Substitutions in a minibinder against a bacterial GIY-YIG nuclease superfamily protein

Target sequence: MLLQVSMMYVYILKSLKIPERYYVGSTHDLKRRLKEHNAGYSHHTNRYKPWRIELYLGFTDERKARKFETYLKSGSGRAFAKMHF

Starting binder, 94 residues: DDDFAFEIDVDGRKVLVGALSEATLIRWADPSTAASRAFFAAELAAAGSPERAGRPLRVRLRPTRPASPRMLRALRETAEREAADGRHVVTLDE

Predicted structure:
């Protein structure tokens, strides 16, 4: 029996407090991670909580997920996210 | 509280795209946006190889549950745009 590989999610949060603020992250568990952000457990996201998930992409290949996360955190990816979200 | 999602299958490599808002997914699927094109370019480059020169890359778009008429139109337009360049065979499963 083959073990089923869990998905790595790359996600974009949008602040409900300051709508133009967004945050990009990755996780194996979207619901748990969102709860952590909204509970203030992350220094990077505490100032603009609460958050909602605007978009997520689930990858079975973690290397692709990390590459896409890196792109979204880059200058080009931030310009793209601002224009489309 | 149910999210809206669709699956992109590029020659057997699957990516799930989802959002809590259908409007967000329609913007992602919109053939005029850079978002889906940037993603497709990266996935197609990763899947492409010299051995595949001249052979279309198969891309399948599948809603994960029944989609609204607006969602289906957006996915169909994306499929038609990607298929029109002749480098890809894009289908909408629904």
């Amino acid at each position: 029996m083959l073990l089923q590989v869990s998905m790595m999610y790359v996600y974009i949060l949008k602040s409900l407090k300051i709508p133009e603020r967004y945050y990009v992250g990755s996780t194996h568990d979207l619901k748990r991670r969102l709860k952590e952000h909204n509970a203030g457990y992350s220094h990077h996201t505490n100032r603009y909580k609460p958050w909602r998930i605007e978009l997520y992409l689930g990858f079975t290949d973690e290397r692709k997920a990390r590459k896409f996360e890196t792109y979204l955190k880059s200058g080009s990816g931030r310009a793209f996210a601002k224009m489309h979200f | 509280d149910d999210d809206f999602a669709f699956e992109i299958d590029v020659d057997g490599r699957k990516v799930l795209v989802g959002a809590l808002s259908e409007a967000t997914l329609i913007r992602w699927a919109d053939p005029s946006t850079a978002a889906s094109r940037a993603f497709f370019a990266a996935e197609l480059a990763a899947a492409g190889s010299p051995e595949r020169a001249g052979r279309p890359l198969r891309v399948r778009l599948r809603p994960t549950r029944p989609a609204s008429p607006r969602m289906l139109r957006a996915l169909r337009e994306t499929a038609e745009r990607e298929a029109a360049d002749g480098r890809h065979v894009v289908t909408l499963d629904e």

The site combines a target strand, E54 to F59, with helical residues including K64, F80 and H84. The binder's second strand pairs with the target strand, while its first helix lies across L55, L57 and F80. All structures and binding outcomes here are computational estimates, not measurements. Each candidate is compared with the reference, the best design so far, and every substitution is in the binder.

What does K14E/L16F do to the starting design? It ranks far lower, with no reliable pose. In the second strand, binder K14 only grazes the target, while L16 rests against target Y56 and hydrogen-bonds to G58 through the backbone. Charge reversal or added bulk might disturb this pairing, but the two cannot be separated.

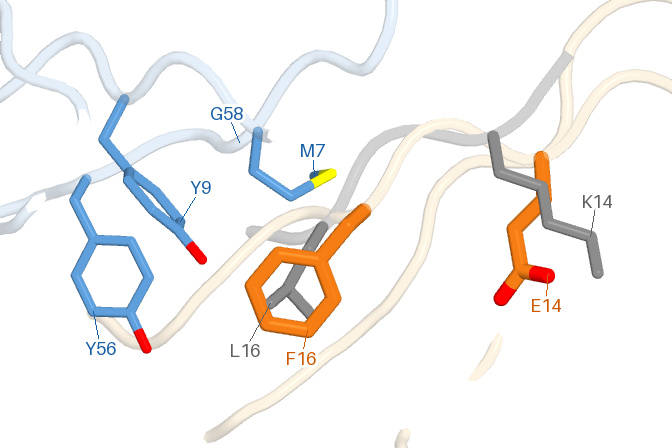
L16F and K14E near target M7, Y9, Y56 and G58, with old side chains gray, new ones orange and target residues blue. Dashes in these pictures mark polar contacts in a single prediction; the text goes by what most predictions agree on, which may be fewer bonds.

How does L20A/R27K compare? It is superior by the score and becomes the reference. In the loop, where leucine made little contact, A20 meets target R52 and forms a backbone hydrogen bond with E54, plausibly extending the strand pairing. In the first helix, K27 touches target H84 without arginine's hydrogen bond to its backbone.

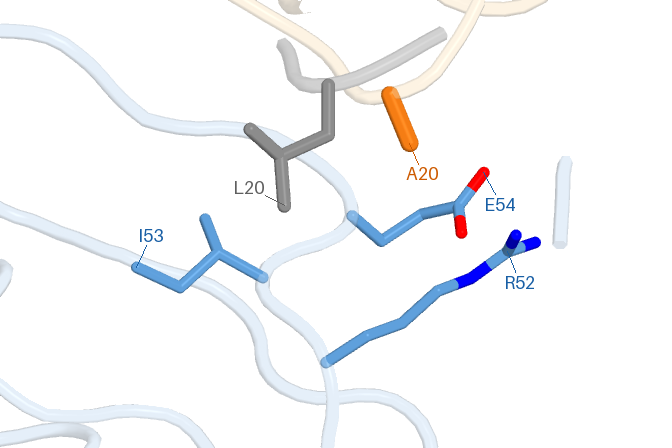
L20A beside target R52, I53 and E54.

What happens with D3P/G18V? The pair is predicted to be severely damaging, and no dependable complex emerges. Binder D3, in a loop, and G18, in the second strand, both hydrogen-bond to target Y56 in the reference. Proline lacks aspartate's polar group and valine adds a branched side chain, so either could be responsible.

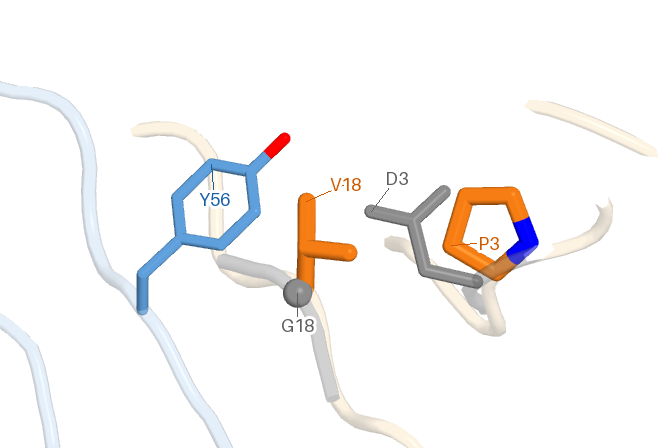
G18V and D3P around target Y56.

Where does K27M/A34E rank? Far lower, with its placement uncertain. Both sites are in the first helix, binder K27 against target H84 and A34 just reaching Y71. The helix loses a positive charge and gains a negative one, but the contacts do not identify a cause.

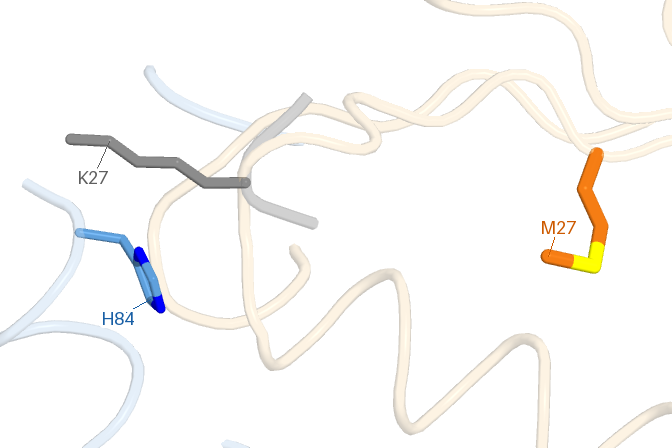
K27M near target H84, with the variant laid onto the earlier design's pose.

What comes of G18R/A38D? The modelled interaction gets weaker. Binder R18 keeps the backbone bond to target Y56 and adds further contact with it, while D38 in the first helix gains a hydrogen bond to target Y71. However, binder D3 loses its bond to Y56 and L16 loses contact with it, so arginine may be displacing existing partners.

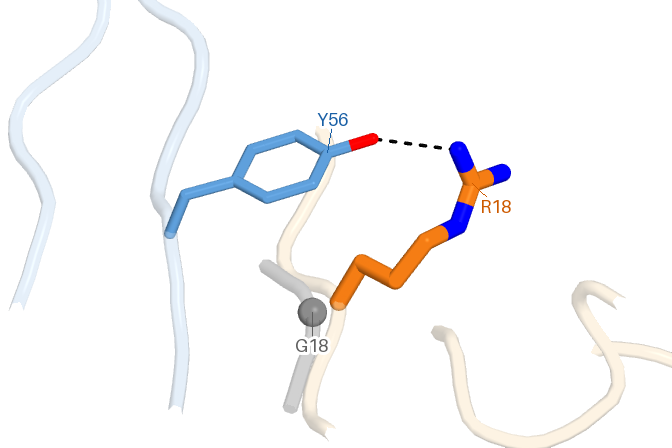
G18R beside target Y56.

How does V17E/A20G fare? It ranks about level, so the reference stays. Binder position 17 leaves target L57 for M7 and Y9, hydrogen-bonding to Y9 and the G58 backbone, while G20 gives up alanine's contacts with R52 and E54. The strand seems to re-pair, with gains offsetting losses.

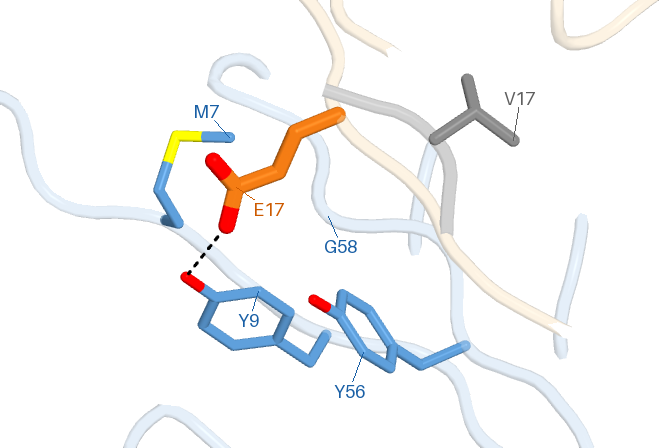
V17E with target M7, Y9, Y56 and G58, the old binder laid onto the new pose.

What is the effect of A42R? It is predicted to be advantageous and is carried forward. Alanine at this first-helix position has no lasting target contact, whereas arginine reaches target F68 and Y71. Its long chain and flat, charged end suit aromatic rings, which probably explains the gain.

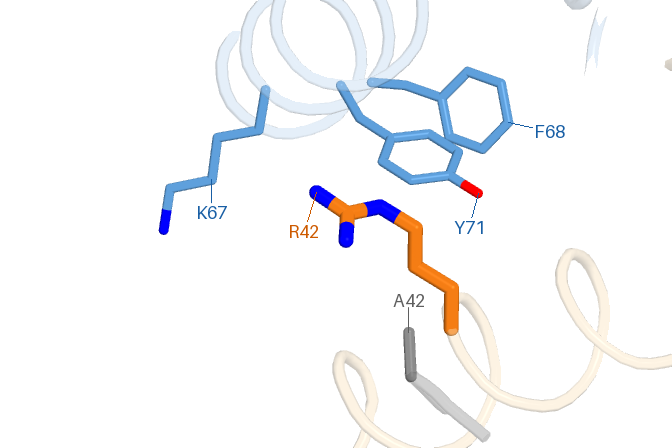
A42R near target K67, F68 and Y71, the old binder laid onto the new pose.

How does K27E/F39L score? It is inferior to the reference. Binder E27 picks up target M83, but in the same helix L39 scarcely reaches L57 and F68, which phenylalanine covered. The smaller side chain may underfill this hydrophobic patch, though the charge reversal could also matter.

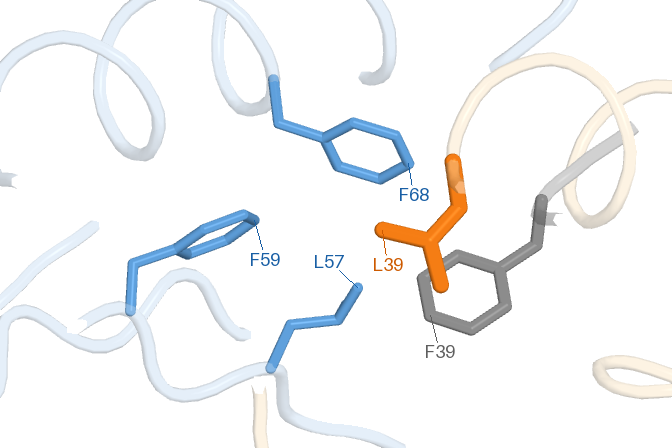
F39L facing target L57, F59 and F68.

What does K14P/K27R bring? It ranks much lower and yields no trustworthy pose. In the reference, binder K14 makes backbone hydrogen bonds with target T60, and K27 only brushes H84. Proline has no backbone NH to donate and may interrupt this pairing, a likelier cause than restoring the starting arginine, though neither is isolated.

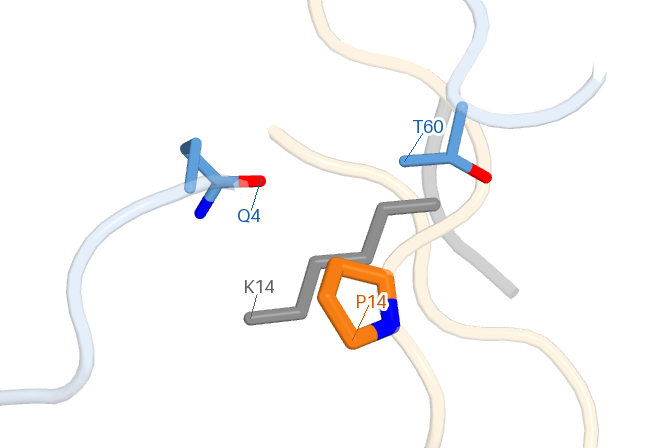
K14P near target Q4 and T60.

What follows from R13Q/A19F? The modelled interaction gets much weaker. Both strand residues previously made only slight contact. Now Q13 hydrogen-bonds to target K64 and F19 meets L55, but the pose shifts and binder K14 loses its bonds to T60. The new contacts apparently do not repay the rearrangement.

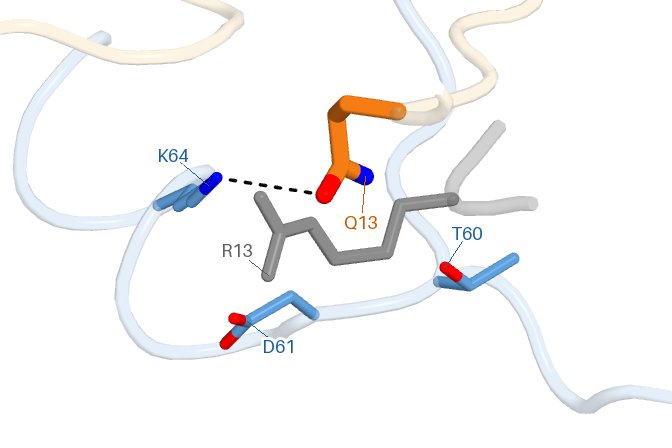
R13Q beside target T60, D61 and K64.

How does L72R/R81T perform? It ranks lower. Both positions lie in the binder's second helix, without sustained target contact before or after. Binder K14 loses its bonds to target T60 and L16 leaves M7, so an indirect effect is possible, but local contacts offer no explanation.

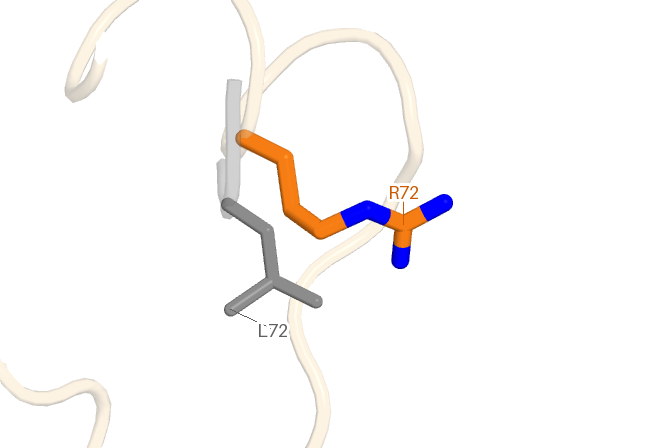
L72R, with no target residue close enough to be drawn.

Where does A38D/T78L stand? It ranks higher and becomes the reference. Binder position 38 trades contact with target F80 for a hydrogen bond to Y71, whose hydroxyl suits a carboxylate. L78, in the second helix, stays off the interface. Since A38D ranked lower alongside G18R, its value may depend on context, and T78L could contribute indirectly.

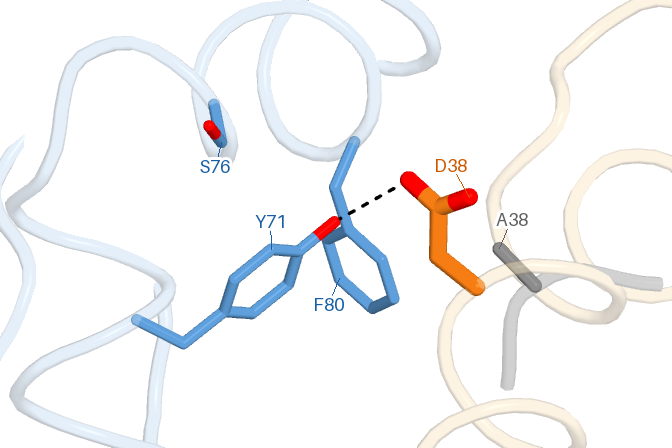
A38D with target Y71, S76 and F80.

What does S32I/S36I change? The modelled interaction gets stronger, and both substitutions are kept. Neither serine in the first helix has a steady target contact, but I32 reaches target L55, L57, F68 and F80, and I36 reaches L57 and F68. Burying this hydrophobic surface is the likely benefit. The pose also shifts, giving binder K27 a salt bridge with target E54, although near the like charge of target K14.

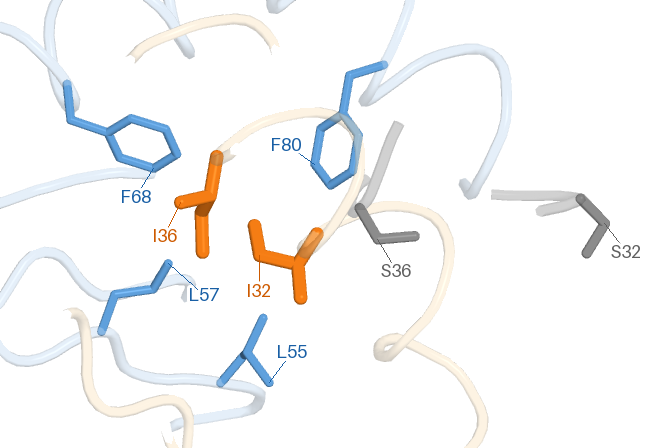
S32I and S36I against target L55, L57, F68 and F80, the old binder laid onto the new pose.

What results from E7F/G18W? The pair is predicted to be tolerated, without replacing the reference. Binder position 7, in the first strand, remains off the interface. W18 keeps the backbone bond and lies against target I53 and Y56, while binder D3 loses Y56. Position 18 can therefore hold a large residue, apparently by trading contacts.

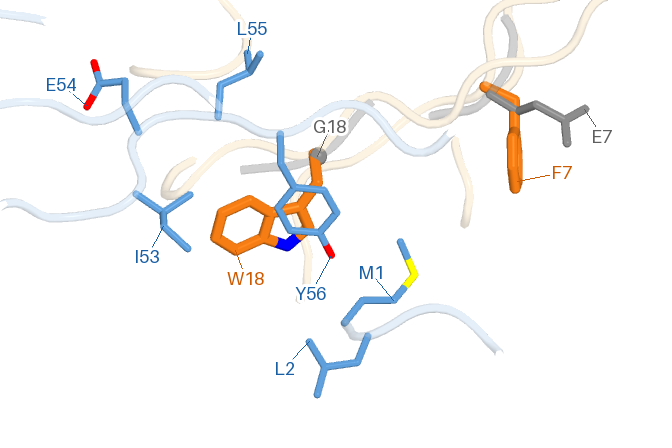
G18W and E7F, with target M1, L2, I53, E54, L55 and Y56.

How does D3W/A35V measure up? The score is about the same, and neither is kept. Binder W3 replaces aspartate's hydrogen bond to target Y56 with ring contacts to I53 and Y56. In the first helix, V35 meets F68 and Y71, which alanine only skimmed. The extra nonpolar contact brings no evident net gain.

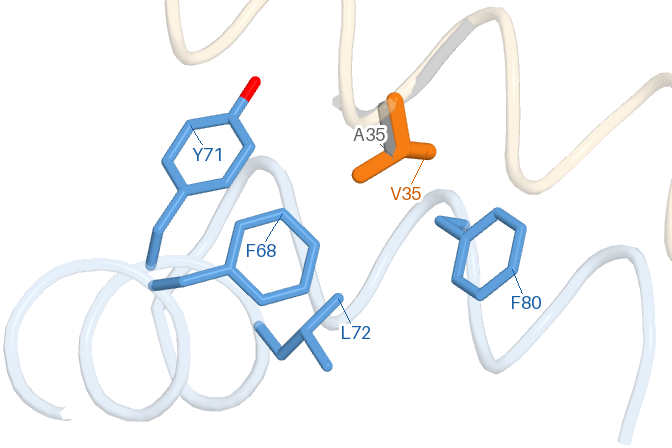
A35V near target F68, Y71, L72 and F80.

What happens with K14P/E43D? The modelled interaction is essentially unchanged, and the reference stands. In the first helix, D43 preserves glutamate's salt bridges to target K64 and K67. Binder position 14 only grazes target G58 with either residue. This reference already lacks the T60 bonds, which may explain why proline is accommodated here.

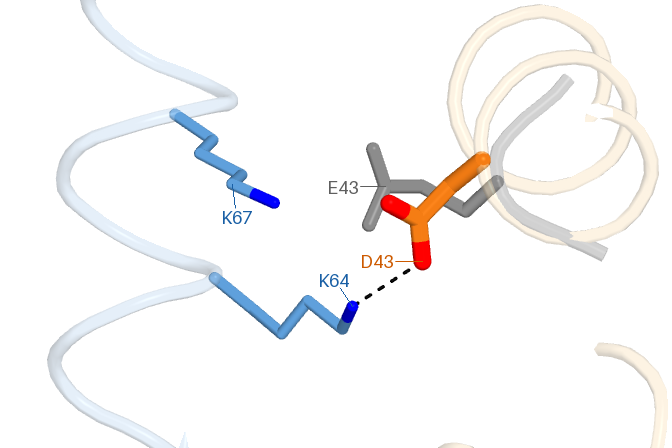
E43D beside target K64 and K67.

How does V17I/A19E rank? Lower than the reference. Binder I17 adds target L57 to valine's contact with L55, while E19, like alanine, hardly engages the target. Binder D38 loses its hydrogen bond to Y71. Placing a carboxylate near target E54 may be unfavorable, but the cause is unresolved.

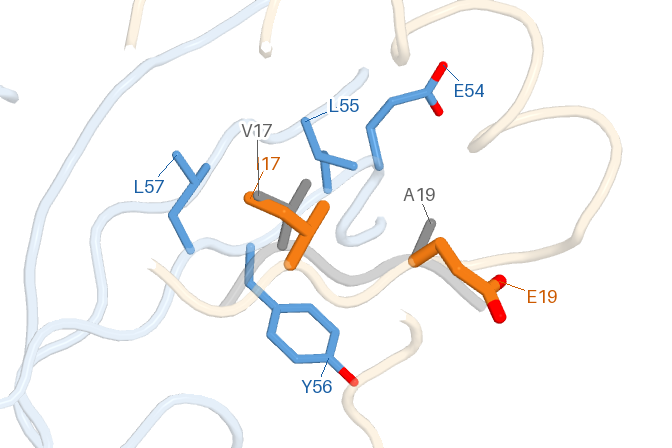
V17I and A19E along target E54, L55, Y56 and L57.

What does L16R do? It is predicted to be tolerated, with no clear gain, and is not adopted. Arginine loses leucine's contact with target M7 but retains the backbone bond to G58, suggesting that the main chain matters more here.

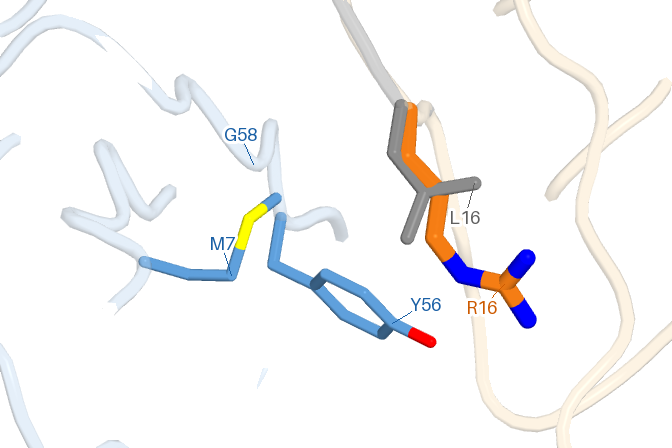
L16R near target M7, Y56 and G58.

The best design overall carries L20A/R27K/S32I/S36I/A38D/A42R/T78L. It ranks far higher than the start and has a confident predicted interface.

Final binder: DDDFAFEIDVDGRKVLVGAASEATLIKWADPITAAIRDFFARELAAAGSPERAGRPLRVRLRPTRPASPRMLRALRELAEREAADGRHVVTLDE

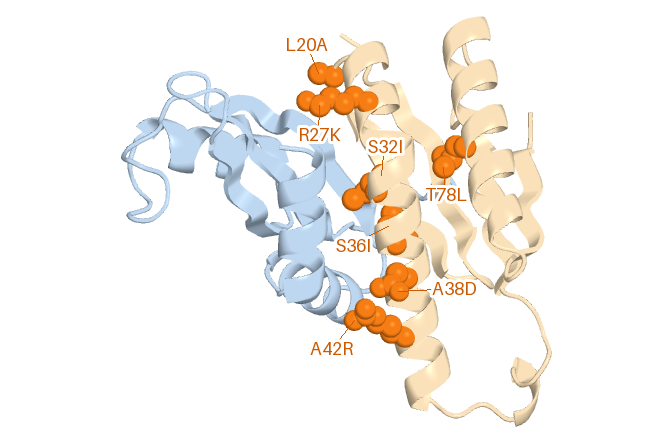
The final complex, target pale blue and binder pale orange, with side chains that differ from the start as orange spheres.

What does this target want from a binder? The predictions favor a strand paired with target Y56 and G58 through the backbone of binder positions 18 and 16, with V15 and V17 covering target L55, L57 and F59. Beside it, they favor a helix with large hydrophobic side chains, W28, I32, I36 and F39, over target L55, L57, F68, Y71 and F80.

Around that core, the favored design places an acid at 43 for target K64 and K67, a hydrogen-bond acceptor at 38 for Y71, and lysine at 27 for E54. Arginine at 42 is predicted to help when introduced, although its aromatic contacts do not persist in the final pose. Only that gain comes from an isolated substitution.

The predictions argue for caution with shrinking F39, removing the positive charge at 27, putting bulk or acid at 19, or placing proline where the backbone is hydrogen-bonded, though each was tried only in a pair. Crowding more side chain around target Y56 tends to exchange contacts without improving predicted binding.